# Substitutions in a minibinder against a Veillonella head-tail connector protein

The binder covers a largely helical surface of a Veillonella head-tail connector protein, where hydrophobic side chains lie among polar and charged ones. It is an 87-residue minibinder that meets this surface mainly through its third and fourth helices and the loop between them.

Target sequence, possibly a single domain: MTIDEAKLYLRIDTDEEDSEIQQLINASISYIESTTGKKYNDSYPLMDQLSLLLVTHWYTNRNLANKSSMIGEYPHSITDMLITIKYNSNYEEV

Starting binder: PPDRKLTREELDAILERLVERIRKEVPPEKAEKIIALLKEALKKAKTYEDVLAAIVKTGLKNYRDPDEVINFAQKYIRIAAEVLMAQ

Predicted structure:
Amino acid sequence: MTIDEAKLYLRIDTDEEDSEIQQLINASISYIESTTGKKYNDSYPLMDQLSLLLVTHWYTNRNLANKSSMIGEYPHSITDMLITIKYNSNYEEV
Amino acid sequence: PPDRKLTREELDAILERLVERIRKEVPPEKAEKIIALLKEALKKAKTYEDVLAAIVKTGLKNYRDPDEVINFAQKYIRIAAEVLMAQ
């Protein structure tokens, strides 16, 4: 997943937040790799879609205290995707 | 297993149930847009992981709020899993 894809979804048309968005992208990659033990590769559709969802979720919720409860416990859709990636034997191990 | 190959019958059963539920729960114009995208995304799907990716991609294309995408994915991933367990 690329910064341009993230900005397109978020409807951001300036470069003002590029450093912050890139940090979220890097964090999503690290989160996927550390949680699943699999090397991130955006050529795999599920990894590409999950990183985009995480980045957009964290960006949208960065200022919403009411939604901080999702930081400690992810919805079942996110955990289902992580489990699916973790147990895909075709993916390269970190 | 996520890389398990799905049969044509399993894929058709998943798609049929997803279409039925989306038409019931989503306003008609949006429902048909979602269904068309989901059918296209599932055309080349071979594994359970491909089905999950198709559902999430469809959600991301049709909902502006990531929380709505998460809720969309949660519902329809569960439906896909239920169809497979019934096989």

All structures and changes in binding are computed, and none is confirmed by measurement. Each step modifies the reference, the best design so far, and is compared with it. Residues belong to the binder unless assigned to the target.

## Step 1: Val56Arg, Leu60Ala

With Val56Arg and Leu60Ala installed, the binder is predicted to be far inferior, and both are discarded. No reliable complex emerges. In the reference, helix 3 packs Val56 against target Gln49 and Met81, and Leu60 against target Tyr9 and Leu52. Adding a bulky charge while removing hydrophobic surface probably spoils this fit.

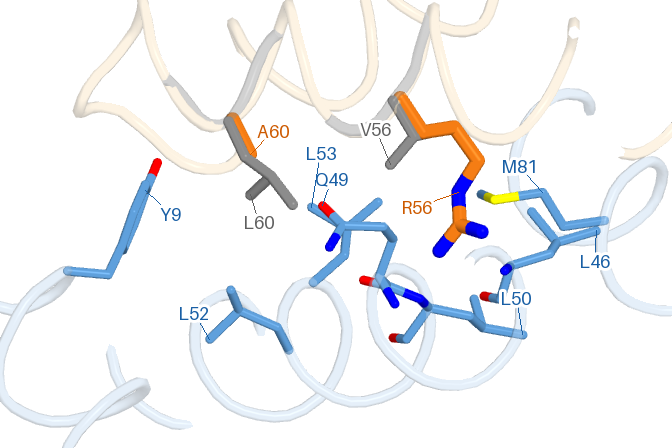
Val56Arg and Leu60Ala overlaid on the reference pose near target Tyr9, Gln49, Leu52 and Met81, with old side chains gray, new ones orange and target residues blue. Here and below, any dashes link polar atoms that lie close in one sampled model; the discussion ignores those that don't recur across predictions.

## Step 2: Asp3Asn, Lys57Tyr

Under Asp3Asn and Lys57Tyr, predicted binding is better, and the variant becomes the reference. Loop residue Asp3 only grazes the target, whereas neutral Asn3 packs against target Thr84. Tyr57 has less contact with target Gln49 than the lysine does, but Ala53 gains a backbone hydrogen bond to that residue. The two contributions cannot be separated.

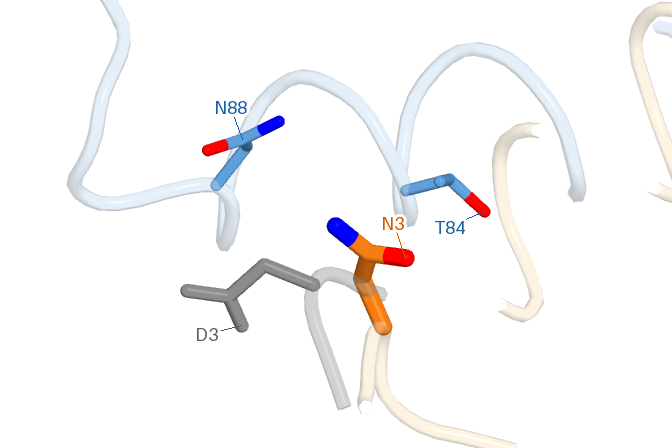
Asp3Asn near target Thr84 and Asn88, with the old binder overlaid on the new pose.

## Step 3: Ala81Lys

For the Ala81Lys variant, computed binding strength grows, and the lysine is kept. Ala81 in helix 4 makes no lasting contact. The longer, positive side chain forms a salt bridge with target Asp80, the likely source of the gain.

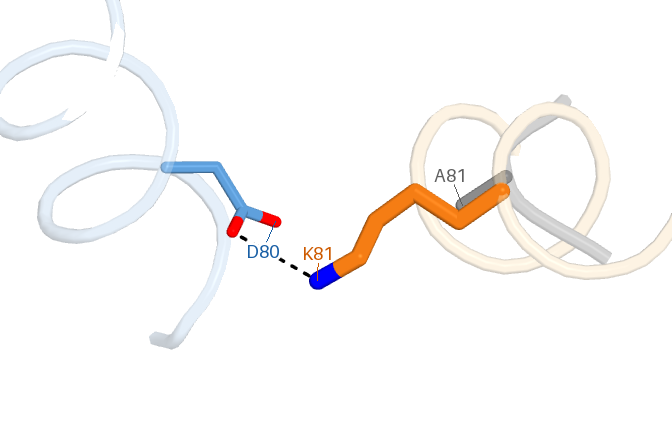
Ala81Lys beside target Asp80.

## Step 4: Ala53Ser, Tyr57Leu

Ala53Ser with Tyr57Leu leaves predicted binding about level, so the reference stands. Ser53 keeps the backbone hydrogen bond to target Gln49 and adds one from its hydroxyl. Leu57, like the tyrosine, only brushes that residue. The substitutions may have little effect or may offset each other.

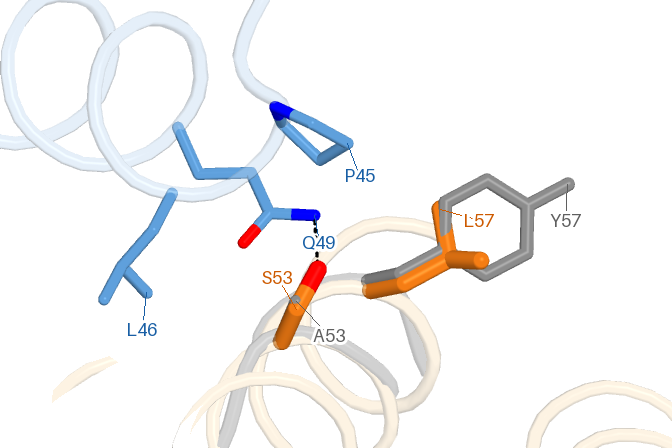
Ala53Ser and Tyr57Leu near target Pro45, Leu46 and Gln49.

## Step 5: Arg64Lys, Asp65Glu, Lys81Arg

With Arg64Lys, Asp65Glu and Lys81Arg installed, the modelled binder is far inferior, and none is retained. It has no dependable placement. In the reference, loop residue Arg64 bonds through its backbone to target Tyr9 and lies against the like-charged target Arg11. Asp65 hardly reaches the target, and Lys81 pairs with target Asp80. Every charge is preserved, and the contacts do not explain the loss.

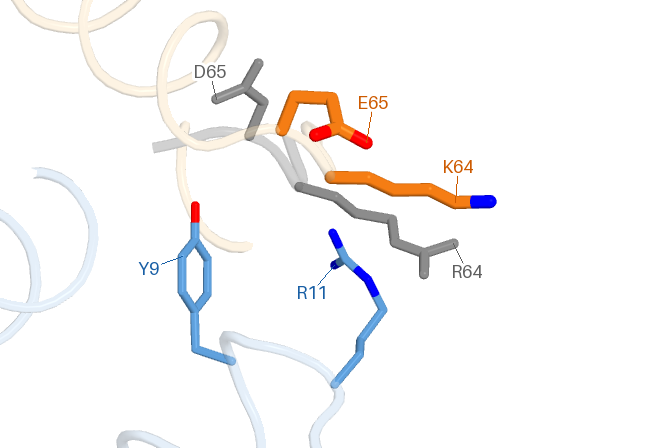
Arg64Lys and Asp65Glu near target Tyr9 and Arg11.

## Step 6: Ile70Phe

Under Ile70Phe, predicted binding is far worse, and isoleucine stays. The ring keeps the packing of helix 4 against target Leu53, Pro75 and Ile78 and adds target His57. However, backbone hydrogen bonds from position 70 to target Ser77 and from Arg64 to target Tyr9 disappear, as do the contacts of Pro66 and Asp67 with target His57. In this setting, the larger side chain seems to displace its neighbours.

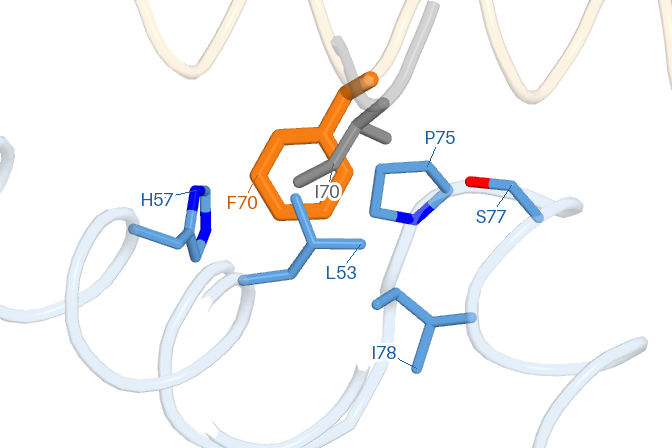
Ile70Phe among target Leu53, His57, Pro75, Ser77 and Ile78.

## Step 7: Ala53Ser, Tyr63Ile, Arg64His, Gln74Asp

For the variant carrying Ala53Ser, Tyr63Ile, Arg64His and Gln74Asp, predicted affinity grows, and all are carried forward. Ser53 again bonds to target Gln49, and Ile63 preserves a backbone bond to target Tyr9. His64 replaces a like-charge pairing with a hydrogen bond to target Arg11. Where Gln74 packs on target His76, Asp74 bonds to the backbone and side chain of target Ser77. These polar matches plausibly outweigh the contacts that Ile70 loses, though none is tested alone.

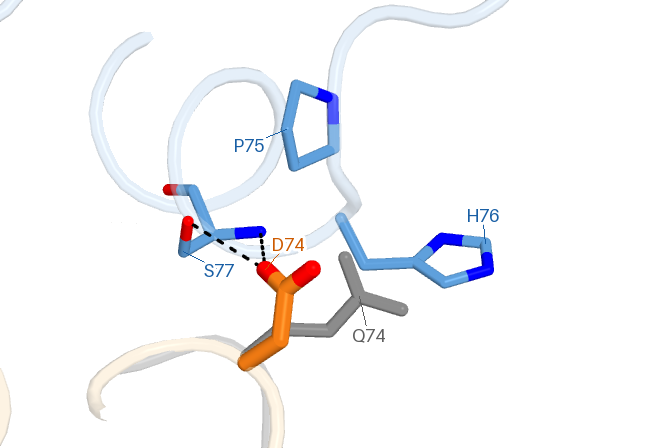
Gln74Asp beside target Pro75, His76 and Ser77.

## Step 8: Tyr57Leu

Tyr57Leu sends predicted binding downward and is dropped. Both side chains only skim target Gln49, so the effect is probably indirect. The nearby loop gains contacts with target Leu10 and Arg11, but Ile63 and Pro66 lose theirs with target Tyr9.

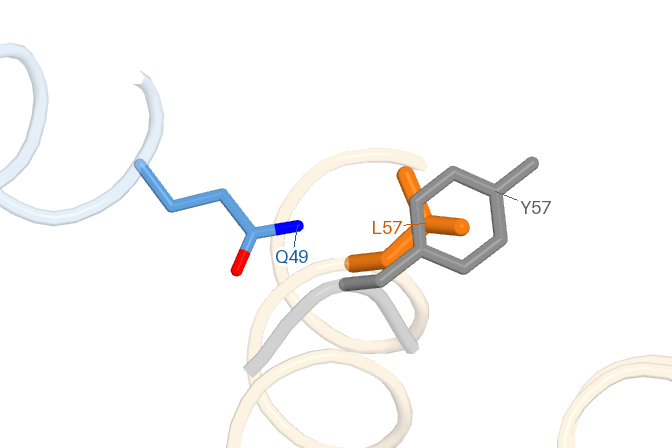
Tyr57Leu near target Gln49.

## Step 9: Asp65Asn, Ile70Phe, Ala73Leu

With Asp65Asn, Ile70Phe and Ala73Leu installed, the binder is expected to be superior and becomes the reference. Asn65 gives up a backbone bond to target Tyr9. Ile70 now packs only on target Pro75, whereas Phe70 also covers target Leu53, His57 and Ile78. Leu73 reaches target Leu53 and Ser77, where alanine makes little contact. Fuller hydrophobic packing probably helps, and the contrast with step 6 suggests that phenylalanine depends on its surroundings.

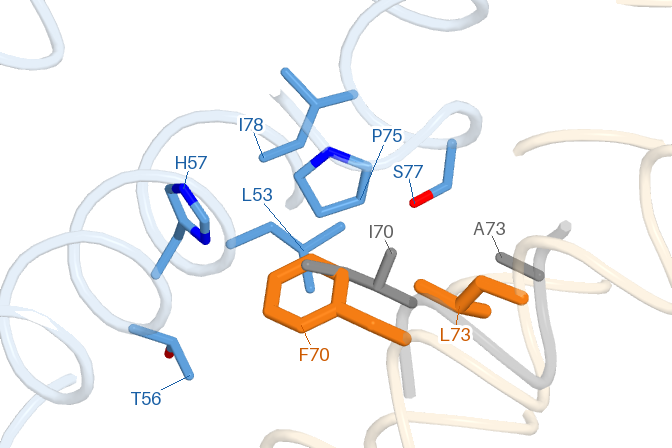
Ile70Phe and Ala73Leu near target Leu53, His57, Pro75, Ser77 and Ile78.

## Step 10: Leu52Glu, Val56Leu, Ile77Leu

Under Leu52Glu, Val56Leu and Ile77Leu, computed binding is far worse, and the set is rejected. No credible complex forms. In the reference, Leu52 sits against target Leu46, Met81 and Thr84, an unpromising place for a carboxylate. Reshaping Val56, next to target Met81, or Ile77, against target Ser77 and Asp80, may also contribute.

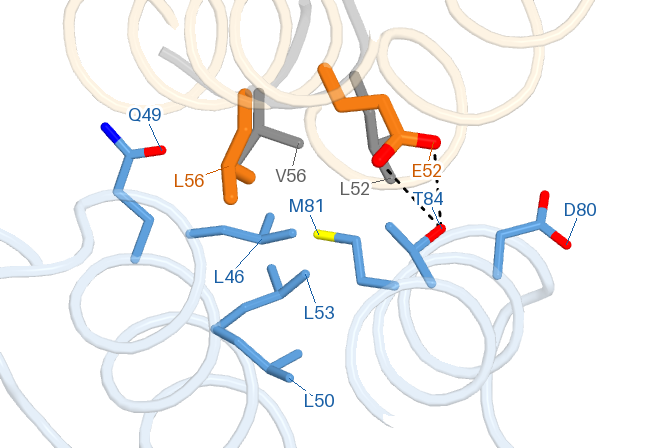
Val56Leu and Leu52Glu near target Leu46, Gln49, Met81 and Thr84.

## Step 11: Ser53Asp, Ile63Glu

For the Ser53Asp and Ile63Glu variant, predicted binding weakens, and neither is kept. Asp53 trades the serine's bonds with target Gln49 for packing and a hydrogen bond at target Leu46. Glu63 retains the backbone bond to target Tyr9, but His64 stops packing there. The added charges may be poorly compensated.

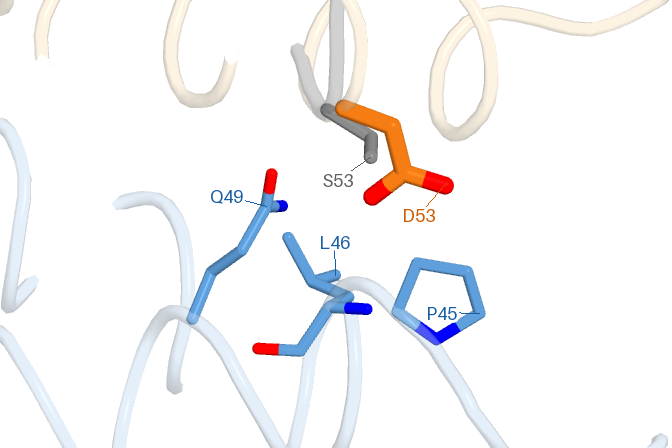
Ser53Asp near target Pro45, Leu46 and Gln49.

## Step 12: Phe70Gln, Lys81His

The predicted direction for Phe70Gln with Lys81His is downward, and the reference stands. Gln70 gains a hydrogen bond to target Ser77 but gives up packing on target Leu53, His57 and Ile78. The shorter, mostly neutral His81 loses the salt bridge to target Asp80. Either loss could be responsible.

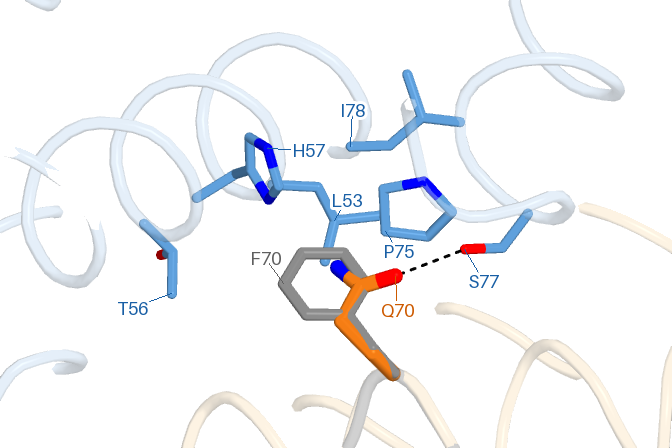
Phe70Gln near target Leu53, His57, Pro75, Ser77 and Ile78.

## Step 13: Glu49Gln, Leu73Lys

With Glu49Gln and Leu73Lys installed, the predicted binder is far inferior, and both are discarded. Its position becomes uncertain. In the reference, Glu49 of helix 3 hydrogen-bonds to target Asn88 and Tyr91. An amide may accept those bonds less well, while Lys73 would bring a charge toward hydrophobic target Leu53.

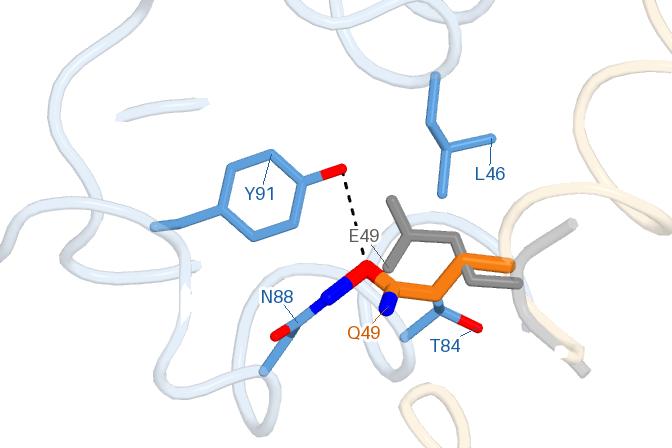
Glu49Gln near target Leu46, Thr84, Asn88 and Tyr91.

## Step 14: Pro66Ile, Leu73Val

Under Pro66Ile and Leu73Val, modelled binding is worse, and neither is adopted. Early in helix 4, Ile66 adds target Leu53 and His57 to the proline's contacts with target Thr56 and Thr60. The shorter Val73 no longer reaches target Leu53, and Asp74 loses its bonds to the target backbone while nearing the like-charged target Asp80. These losses appear to outweigh the new packing.

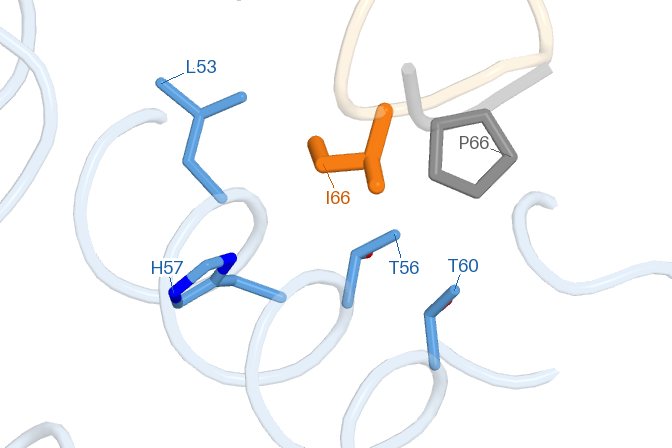
Pro66Ile near target Leu53, Thr56, His57 and Thr60.

## Step 15: His64Val, Phe70Val

For the His64Val and Phe70Val variant, computed binding strength shrinks greatly, and the reference is unchanged. Val64 scarcely reaches target Tyr9 and Arg11, on which the histidine packs, and Val70 loses target His57 and Ile78. Pro66 also shifts off target Thr56 and Thr60. The smaller side chains probably leave the interface underfilled.

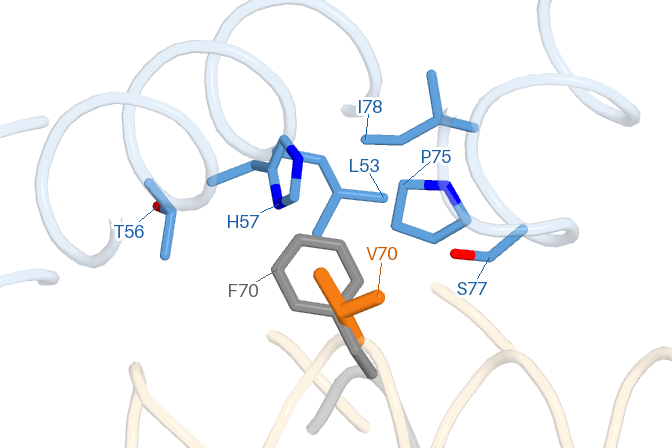
Phe70Val near target Leu53, His57, Pro75 and Ile78.

## Step 16: Glu49Phe, Leu73Glu, Arg78Glu, Lys81His

Together, Glu49Phe, Leu73Glu, Arg78Glu and Lys81His lower predicted binding sharply and are rejected. The complex is poorly defined. Phe49 cannot reproduce the glutamate's hydrogen bonds, Glu73 would put a charge by target Leu53, and His81 is unlikely to sustain the salt bridge. Arg78 has no stable target contact to lose.

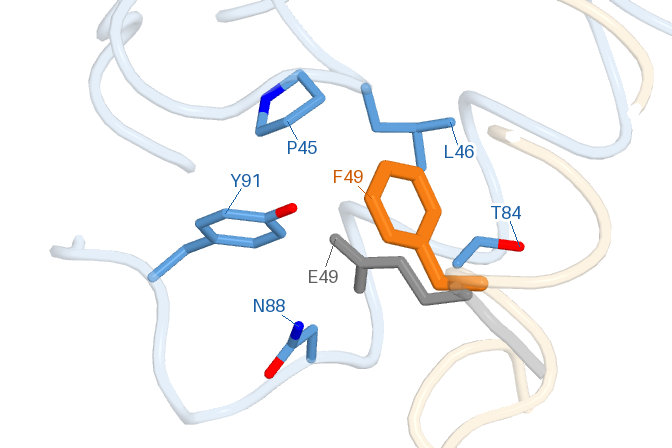
Glu49Phe overlaid on the reference pose near target Leu46, Thr84, Asn88 and Tyr91.

## Step 17: Pro2Lys, Ser53Asp, Leu60Glu, Leu73Met

With Pro2Lys, Ser53Asp, Leu60Glu and Leu73Met installed, the binder is expected to be far inferior, and none is kept. No convincing arrangement is found. Glu60 is a plausible cause, since it replaces a leucine packed against target Tyr9, Gln49 and Leu52. The other changes may disturb contacts at target Tyr87, Gln49 and Leu53, respectively.

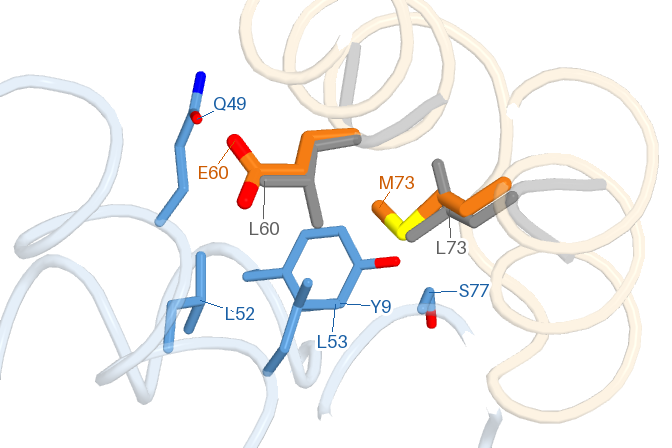
Leu60Glu and Leu73Met overlaid on the reference pose near target Tyr9, Gln49, Leu52, Leu53 and Ser77.

## Step 18: Glu49Lys, Leu52Val, Tyr57Phe, Leu60His

Under Glu49Lys, Leu52Val, Tyr57Phe and Leu60His, predicted binding is far worse, and the set is dropped. The binder lacks a reliable placement. Lys49 reverses the charge beside target Asn88 and Tyr91, Val52 shortens a packing side chain, and His60 makes another more polar. Phe57 alters a marginal contact. The helix 3 face is probably weakened at several points.

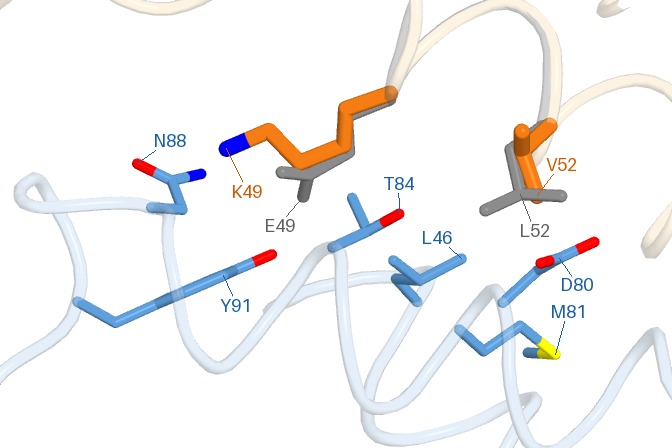
Glu49Lys and Leu52Val overlaid on the reference pose near target Leu46, Met81, Thr84, Asn88 and Tyr91.

## The best design and what the predictions favor

The step 9 design is the best overall, with a confidently modelled interface and far better predicted binding than the start. It carries Asp3Asn, Ala53Ser, Lys57Tyr, Tyr63Ile, Arg64His, Asp65Asn, Ile70Phe, Ala73Leu, Gln74Asp and Ala81Lys.

Final binder: PPNRKLTREELDAILERLVERIRKEVPPEKAEKIIALLKEALKKAKTYEDVLSAIVYTGLKNIHNPDEVFNFLDKYIRIAKEVLMAQ

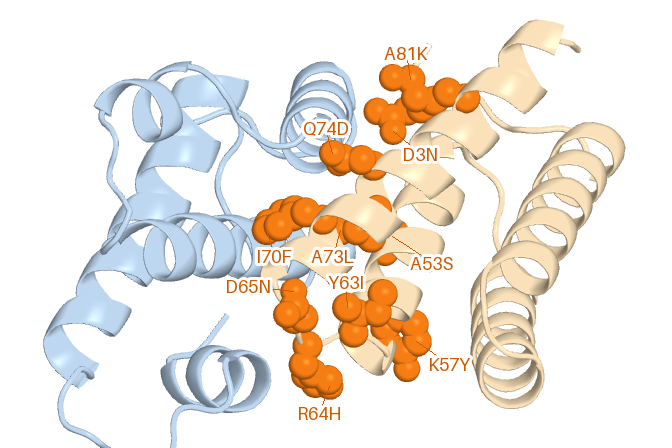
The final complex, with the target pale blue, the binder pale orange and side chains that differ from the start as orange spheres.

The predictions favor a hydrophobic centre. Leu52, Val56 and Leu60 cover the target from Leu46 and Met81 across to Tyr9, while Phe70 and Leu73 meet target Leu53. Phenylalanine is favored only in the later setting that includes Leu73.

Around this centre, they favor matched polar groups: Glu49 at target Asn88 and Tyr91, Ser53 at target Gln49, His64 at target Tyr9 and Arg11, Asp74 at target Ser77, and Lys81 at target Asp80. Single substitutions support Lys81 over alanine and Tyr57 over leucine, while the other preferences are inferred from combinations.

They disfavor variants that put charges at positions 52, 56, 60 or 73, shrink the central side chains, replace Glu49, or add packing at the expense of neighbouring hydrogen bonds.